The target is a glycine N-acyltransferase-like protein from Branchiostoma.

Target sequence: MSCHRLSSRALQEFVNTFRLTRDLTVGPSTAKIFFTARNYLAGKIPGGMVFAVDKWPDYTAVMCASGEGTYKFMQDIETYTFYWENKDGLLQLLREDKLVDWGKNFTIAAFSEKGLPVLNHVCRQMGKPAPQQDNLVQVHTAFHPNVLPATDR

Starting binder sequence: MSILIKFEMAALKEISKQLEKDSKPDLKKVEKKLKKVYKKFLKKISGSSDEAKRALRFEYNLSLEYAKELVKAVNKGKLPIFKVYFVRIK

Every structure and every effect on binding described here is predicted by computation, not measured.

## Candidate 1: Tyr66→Trp

Tyr66, in the binder's third helix, only grazes target Pro28 and Ala31. With tryptophan, the modelled interaction is about as strong as before, so the starting design remains the reference. The larger ring lies against Pro28, Ala31 and Lys32 and hydrogen-bonds to the Pro28 backbone, for no clear benefit.

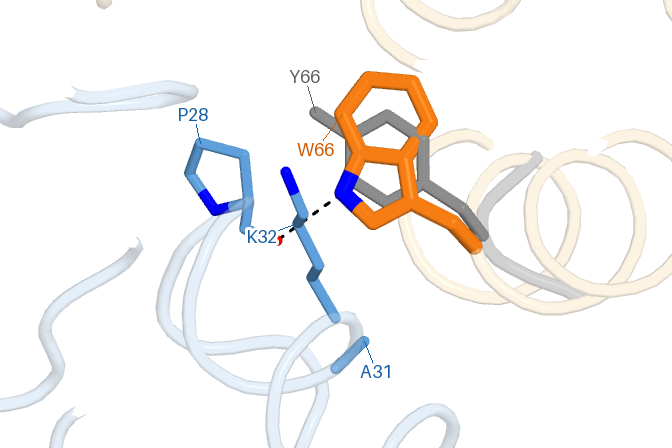
Tyr66→Trp beside Pro28, Ala31 and Lys32, with the old side chain gray, the new one orange and the target's residues blue. Throughout, dashed lines are the polar contacts of just the one model drawn; the text follows the consensus of the predictions, so the two can differ.

## Candidate 2: Ile81→Asn

Ile81, in the loop before the binder's strand, rests against target His140. The modelled interaction gets stronger, and this candidate becomes the reference. Asparagine keeps that contact and adds hydrogen bonds to target Thr141 and the Ala142 backbone. An amide probably suits this polar stretch better than a hydrocarbon side chain.

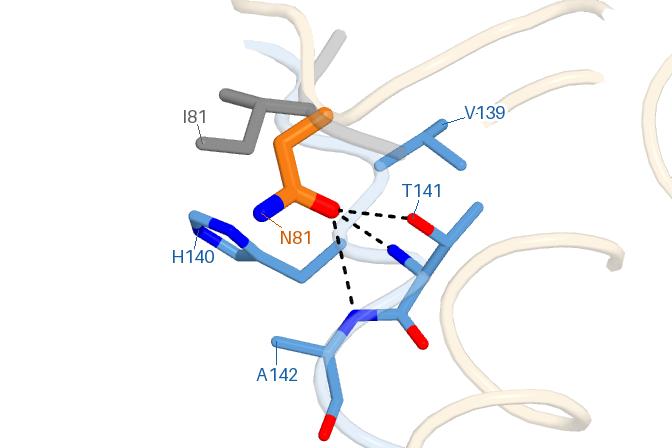
Ile81→Asn with target Val139, His140, Thr141 and Ala142.

## Candidate 3: Phe58→Trp

Phe58, in the binder's third helix, meets target Lys44, Ile45 and Pro46. The change makes little difference to the modelled interaction and is dropped. Tryptophan touches the same loop residues, suggesting that either ring covers this patch adequately.

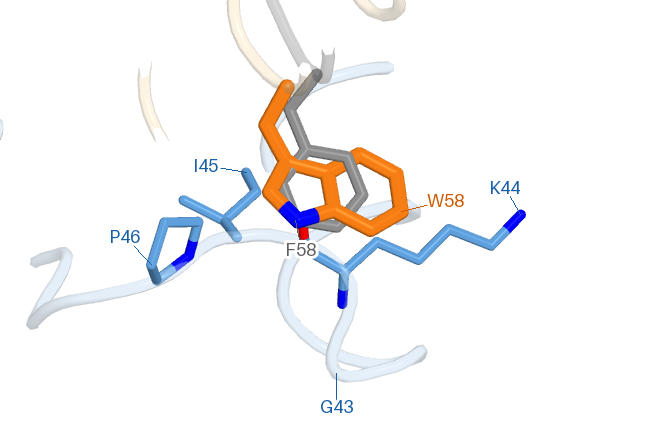
Phe58→Trp with target Gly43, Lys44, Ile45 and Pro46.

## Candidate 4: Phe82→Asn/Ile89→Val

Both changes lie in the binder's strand. Phe82 contacts target Pro28 and Val139 and pairs with the Val139 backbone, while Ile89 sits among target Trp102, Phe106, Leu119 and Pro131. The modelled interaction gets weaker, and the reference stands.

Asn82 exchanges its former contacts, backbone pairing included, for target Lys114. The shorter Val89 no longer reaches Leu119 or Pro131. Lost hydrophobic packing at either end of the strand could be responsible.

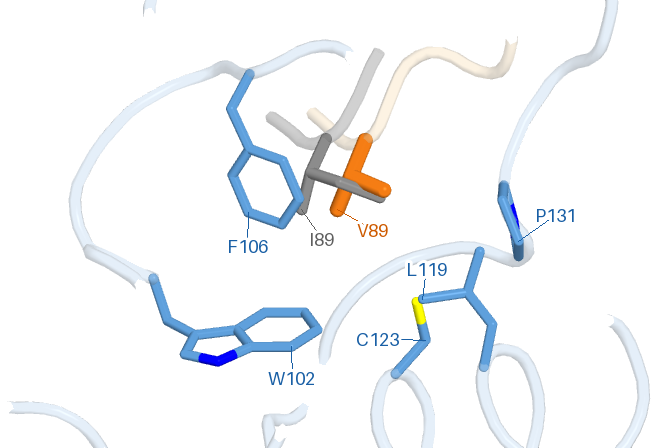
Ile89→Val with target Trp102, Phe106, Leu119, Cys123 and Pro131.

## Candidate 5: Phe82→Tyr

Binder Phe82, lying against target Pro28 and Val139, now changes alone. The modelled interaction holds steady, and phenylalanine stays. Tyrosine preserves the packing and backbone pairing, reaches target Val26 and Gly27, and hydrogen-bonds to the Thr25 backbone. The shared ring seems to matter more than the hydroxyl.

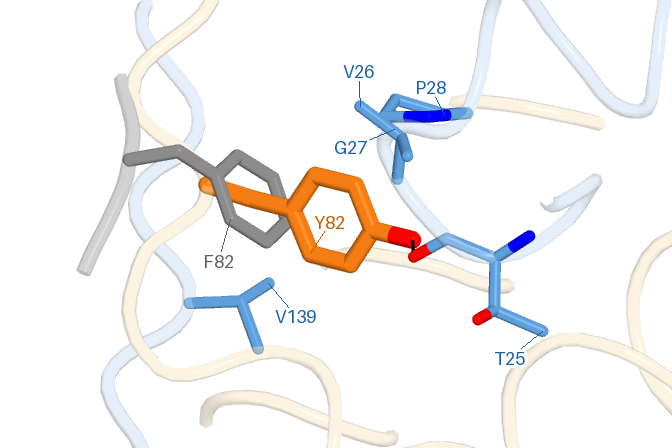
Phe82→Tyr with target Thr25, Val26, Gly27, Pro28 and Val139.

## Candidate 6: Lys76→Ala/Val87→Leu

Binder Lys76, in the third helix, has no stable target contact. Val87, in the strand, touches target Phe111 and Pro131 and pairs with the Ile108 backbone. Together the changes make the modelled interaction stronger, and both enter the reference.

Ala76 likewise has no steady partner, whereas Leu87 retains valine's contacts and extends to target Gln133. Better filling of this largely hydrophobic site is plausible, although the paired changes cannot be credited separately.

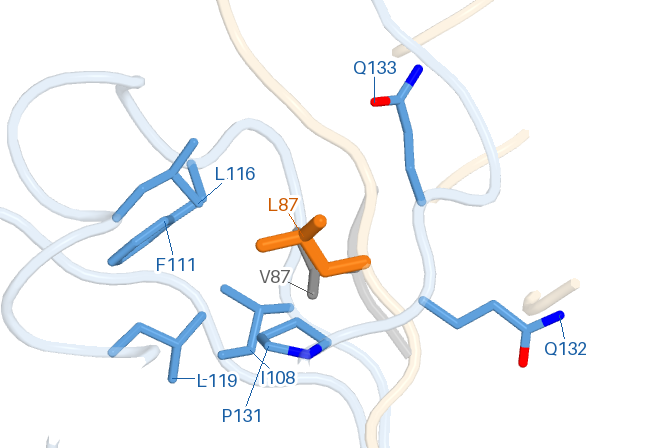
Val87→Leu among target residues including Ile108, Phe111, Pro131 and Gln133.

## Candidate 7: Leu19→Asp

Leu19, in the binder's first helix, leans on target Thr141. Aspartate leaves the modelled interaction essentially unchanged and is not kept. It shifts toward target Val139 and His140, hydrogen-bonding to the latter's backbone. The position appears to accept either a nonpolar or a charged group.

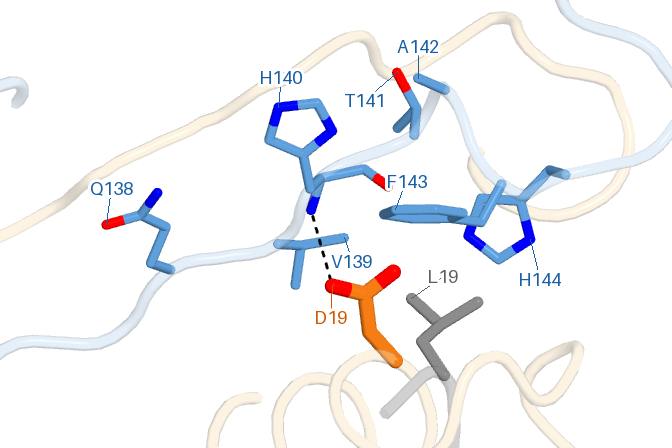
Leu19→Asp along the target segment from Gln138 to His144.

## Candidate 8: Leu79→Phe/Val84→Leu

Binder loop residue Leu79 touches target Thr25 and makes a backbone hydrogen bond to Thr141. Val84, in the strand, contacts target Ala110 and Phe111 and pairs with Val137. The modelled interaction stays level, so neither change is retained.

Phe79 lies against target Val139 and Thr141, and Leu84 trades Phe111 for Pro28. The added bulk seems merely to redistribute contacts.

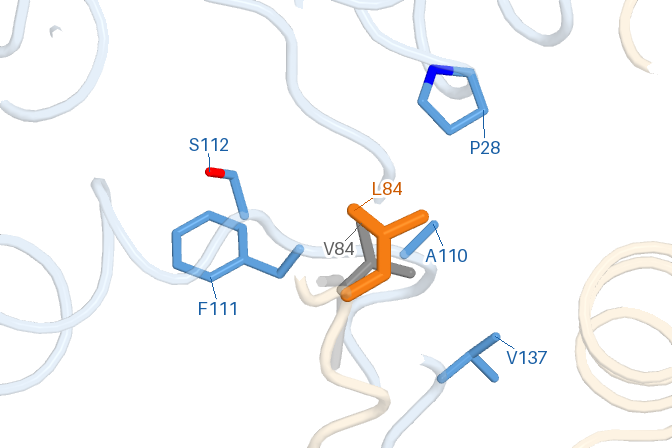
Val84→Leu with target Pro28, Ala110, Phe111, Ser112 and Val137.

## Candidate 9: Ile5→Leu

Ile5, in the binder's first helix, lies across target strand residues Thr79, Thr107 and Ala109. No appreciable shift in the modelled interaction follows, and isoleucine remains. Leucine meets the same partners, so the branching of the side chain apparently matters little.

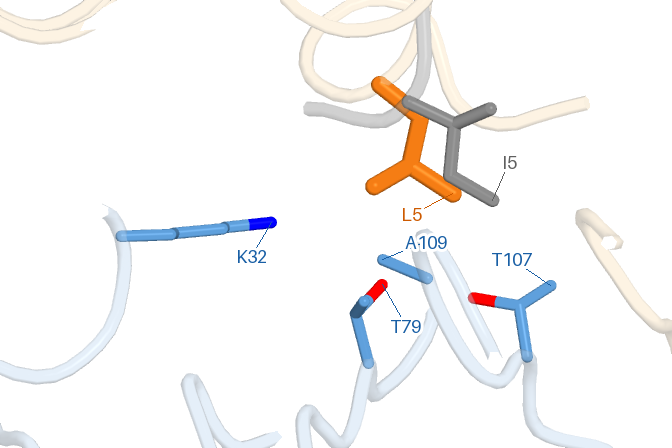
Ile5→Leu with target Lys32, Thr79, Thr107 and Ala109.

## Candidate 10: Phe86→Leu

Phe86, midway along the binder's strand, covers target Ala109, Ala110, Asn135 and Val137. With leucine the modelled interaction gets weaker, and the change is discarded.

Backbone bonds to target Asp134 and Asn135 survive, but packing shrinks to Ala109 and Asp134. A broad ring probably spans the small alanine side chains and their neighbours more fully than leucine can.

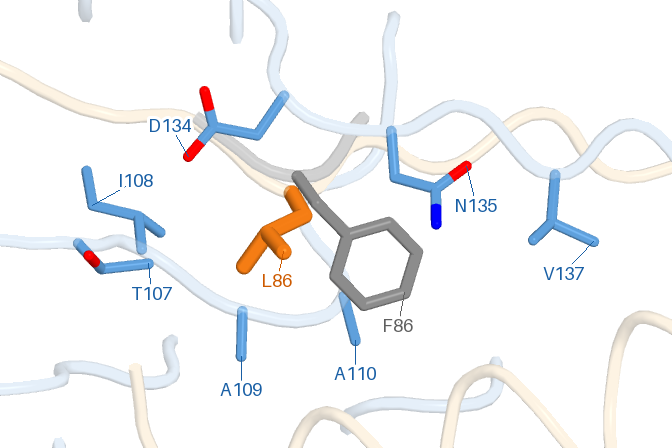
Phe86→Leu near target Ala109, Ala110, Asp134, Asn135 and Val137.

## Candidate 11: Glu59→Gln/Leu87→His

Glu59, in the binder's third helix, touches and hydrogen-bonds to target Tyr71. Binder Leu87 contacts target Phe111, Pro131 and Gln133. The modelled interaction becomes much weaker, leaving the reference in place.

Gln59 has no lasting target contact. His87 gains target Leu116 and Leu119, but burying a polar ring among hydrocarbons can be costly. That burial, the lost Tyr71 bond, or both may explain the decline.

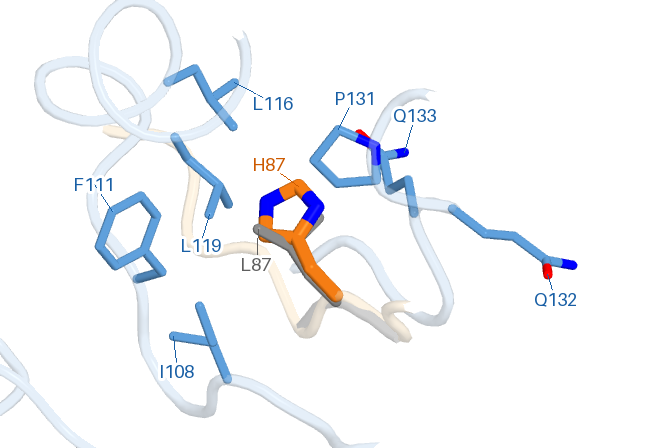
Leu87→His among target residues including Phe111, Leu116, Leu119, Pro131 and Gln133.

## Candidate 12: Glu51→Arg

Glu51, early in the binder's third helix, rests on target Phe73. Reversing its charge leaves the modelled interaction much as it was, and glutamate is retained. Arginine also lies against Phe73, suggesting that this contact is insensitive to charge.

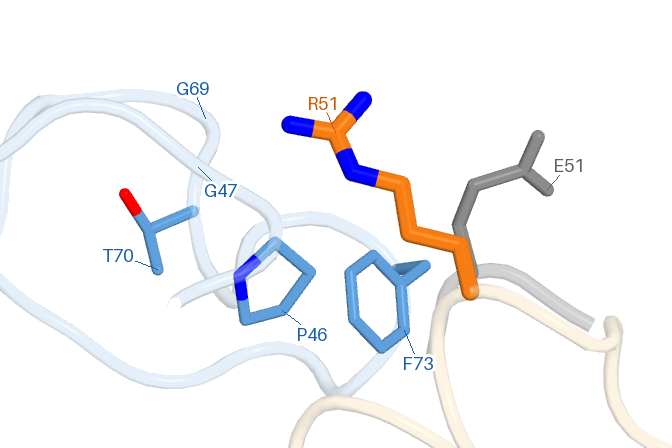
Glu51→Arg with target Pro46, Gly47, Gly69, Thr70 and Phe73.

## Candidate 13: Glu69→Asp/Gly77→Pro

Glu69, in the binder's third helix, reaches target Leu24 and Phe35, while Gly77 in the following loop has no steady contact. This pair gives a weaker modelled interaction and is set aside.

Neither new residue engages the target consistently, and binder Glu65 loses its salt bridge to target Arg38 and hydrogen bond to Asn39. Aspartate may be too short, or proline may distort the loop.

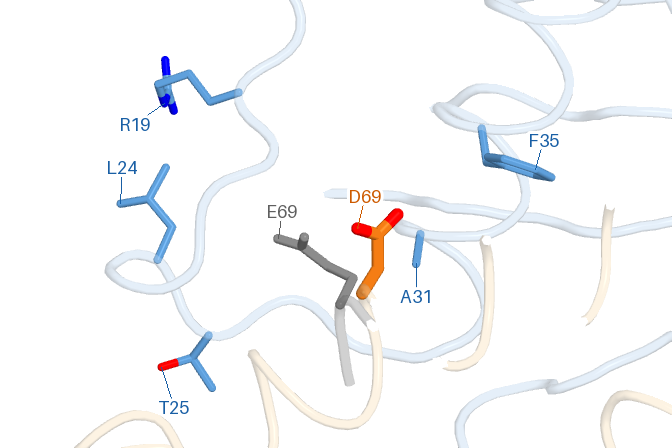
Glu69→Asp with target Arg19, Leu24, Thr25, Ala31 and Phe35.

## Candidate 14: Leu79→Gln

Binder Leu79, beside target Thr25 and bonded through its backbone to Thr141, now changes alone. The modelled interaction gets much stronger, making this the new reference.

Gln79 gives up those contacts and lies against target Phe143. In the binder's first helix, Leu4, Ser16 and Glu20 gain contacts with target Met74, Val139 and His140, respectively, while some contacts elsewhere disappear. A polar loop residue may let the binder settle differently, but the contacts do not readily explain so large a gain.

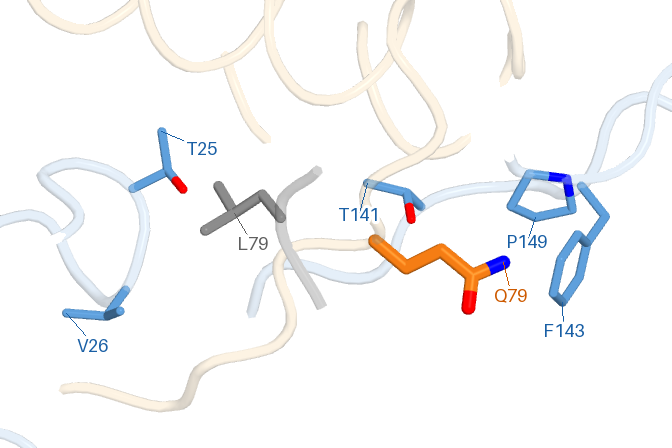
Leu79→Gln with target Thr25, Val26, Thr141, Phe143 and Pro149.

## Candidate 15: Met9→Ile/Tyr85→His

Met9, in the binder's first helix, touches target Asn135. Tyr85, in the strand, lies among target Glu113, Leu116, Gln133 and Leu136. A weaker modelled interaction results, and neither change goes forward.

Ile9 still meets Asn135, and His85 adds hydrogen bonds to Glu113 and Gln133. However, binder Glu8, Ser16 and Glu20 lose contacts. Either a displaced first helix or a smaller, more polar ring between the target's leucines might outweigh the new bonds.

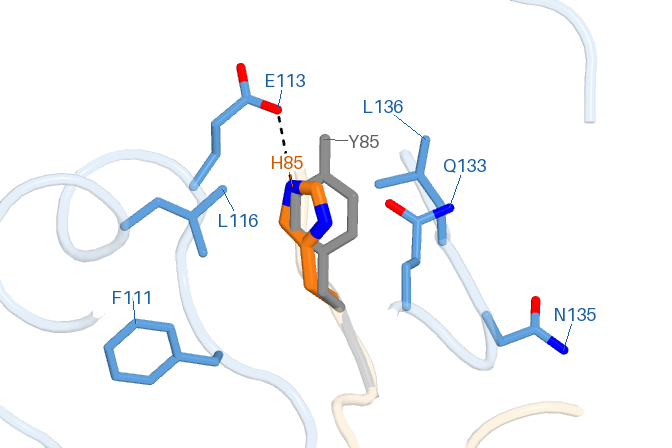
Tyr85→His near target Phe111, Glu113, Leu116, Gln133 and Leu136.

## Candidate 16: Pro80→Ile

Pro80, in the binder's loop, sits against target Thr141. The modelled interaction gets weaker, so proline stays. Isoleucine adds backbone hydrogen bonding to Thr141, but binder Leu4, Glu20 and Leu70 lose contacts with target Met74, His140 and Thr25. Proline's rigidity may help hold the wider interface in position.

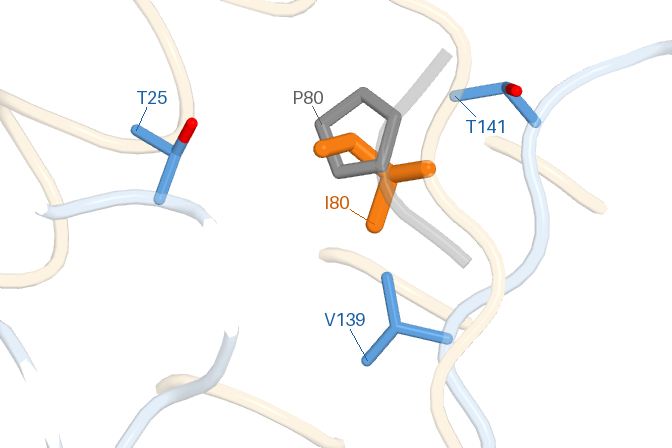
Pro80→Ile with target Thr25, Val139 and Thr141.

## Candidate 17: Glu20→Gly

Glu20, in the binder's first helix, contacts target His140. Removing its side chain has no clear effect on the modelled interaction, and the reference is unchanged. Glycine only brushes target His140 and Ala142, so the glutamate contact seems dispensable.

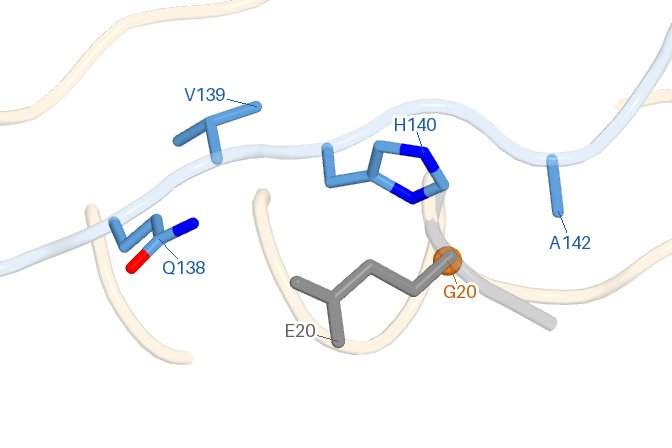
Glu20→Gly with target Gln138, Val139, His140 and Ala142.

## What the predictions favor

The best design is candidate 14, which carries Lys76→Ala/Leu79→Gln/Ile81→Asn/Val87→Leu. Its modelled interaction is much stronger than that of the starting design, and its interface is predicted with confidence.

Final binder sequence: MSILIKFEMAALKEISKQLEKDSKPDLKKVEKKLKKVYKKFLKKISGSSDEAKRALRFEYNLSLEYAKELVKAVNAGKQPNFKVYFLRIK

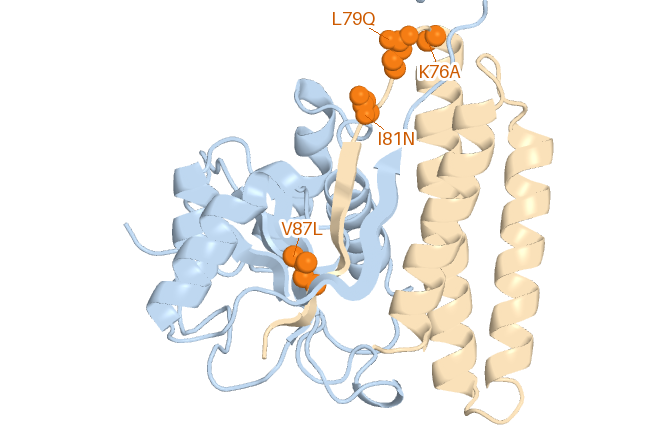
The whole final complex, with the target pale blue, the binder pale orange and the side chains that differ from the start as orange spheres.

The predictions favor a binder strand, residues 82 to 89, whose backbone pairs with the target around Phe106 to Glu113 and Gln132 to Val139. Its side chains should be substantial and mostly hydrophobic. The clearest preference is for phenylalanine over leucine at 86. Position 82 accepts phenylalanine or tyrosine, and results from paired changes support Tyr85, Leu87 and Ile89.

In the preceding binder loop, the predictions favor polar amides at 79 and 81, near target His140 to Phe143, with proline between them. The third helix is best left with Glu59 bonding to target Tyr71, Glu65 to Arg38 and Asn39, and Glu69 to Arg19, although none was varied alone. Binder positions 5, 19, 20, 51, 58 and 66 tolerate the replacements tried.

The changes to avoid are those that shrink the strand's hydrophobic side chains or replace Pro80 and, more tentatively, those that put histidine at 85 or 87 or shorten Glu69. Extra hydrogen bonds or bulk do not by themselves ensure a stronger modelled interaction.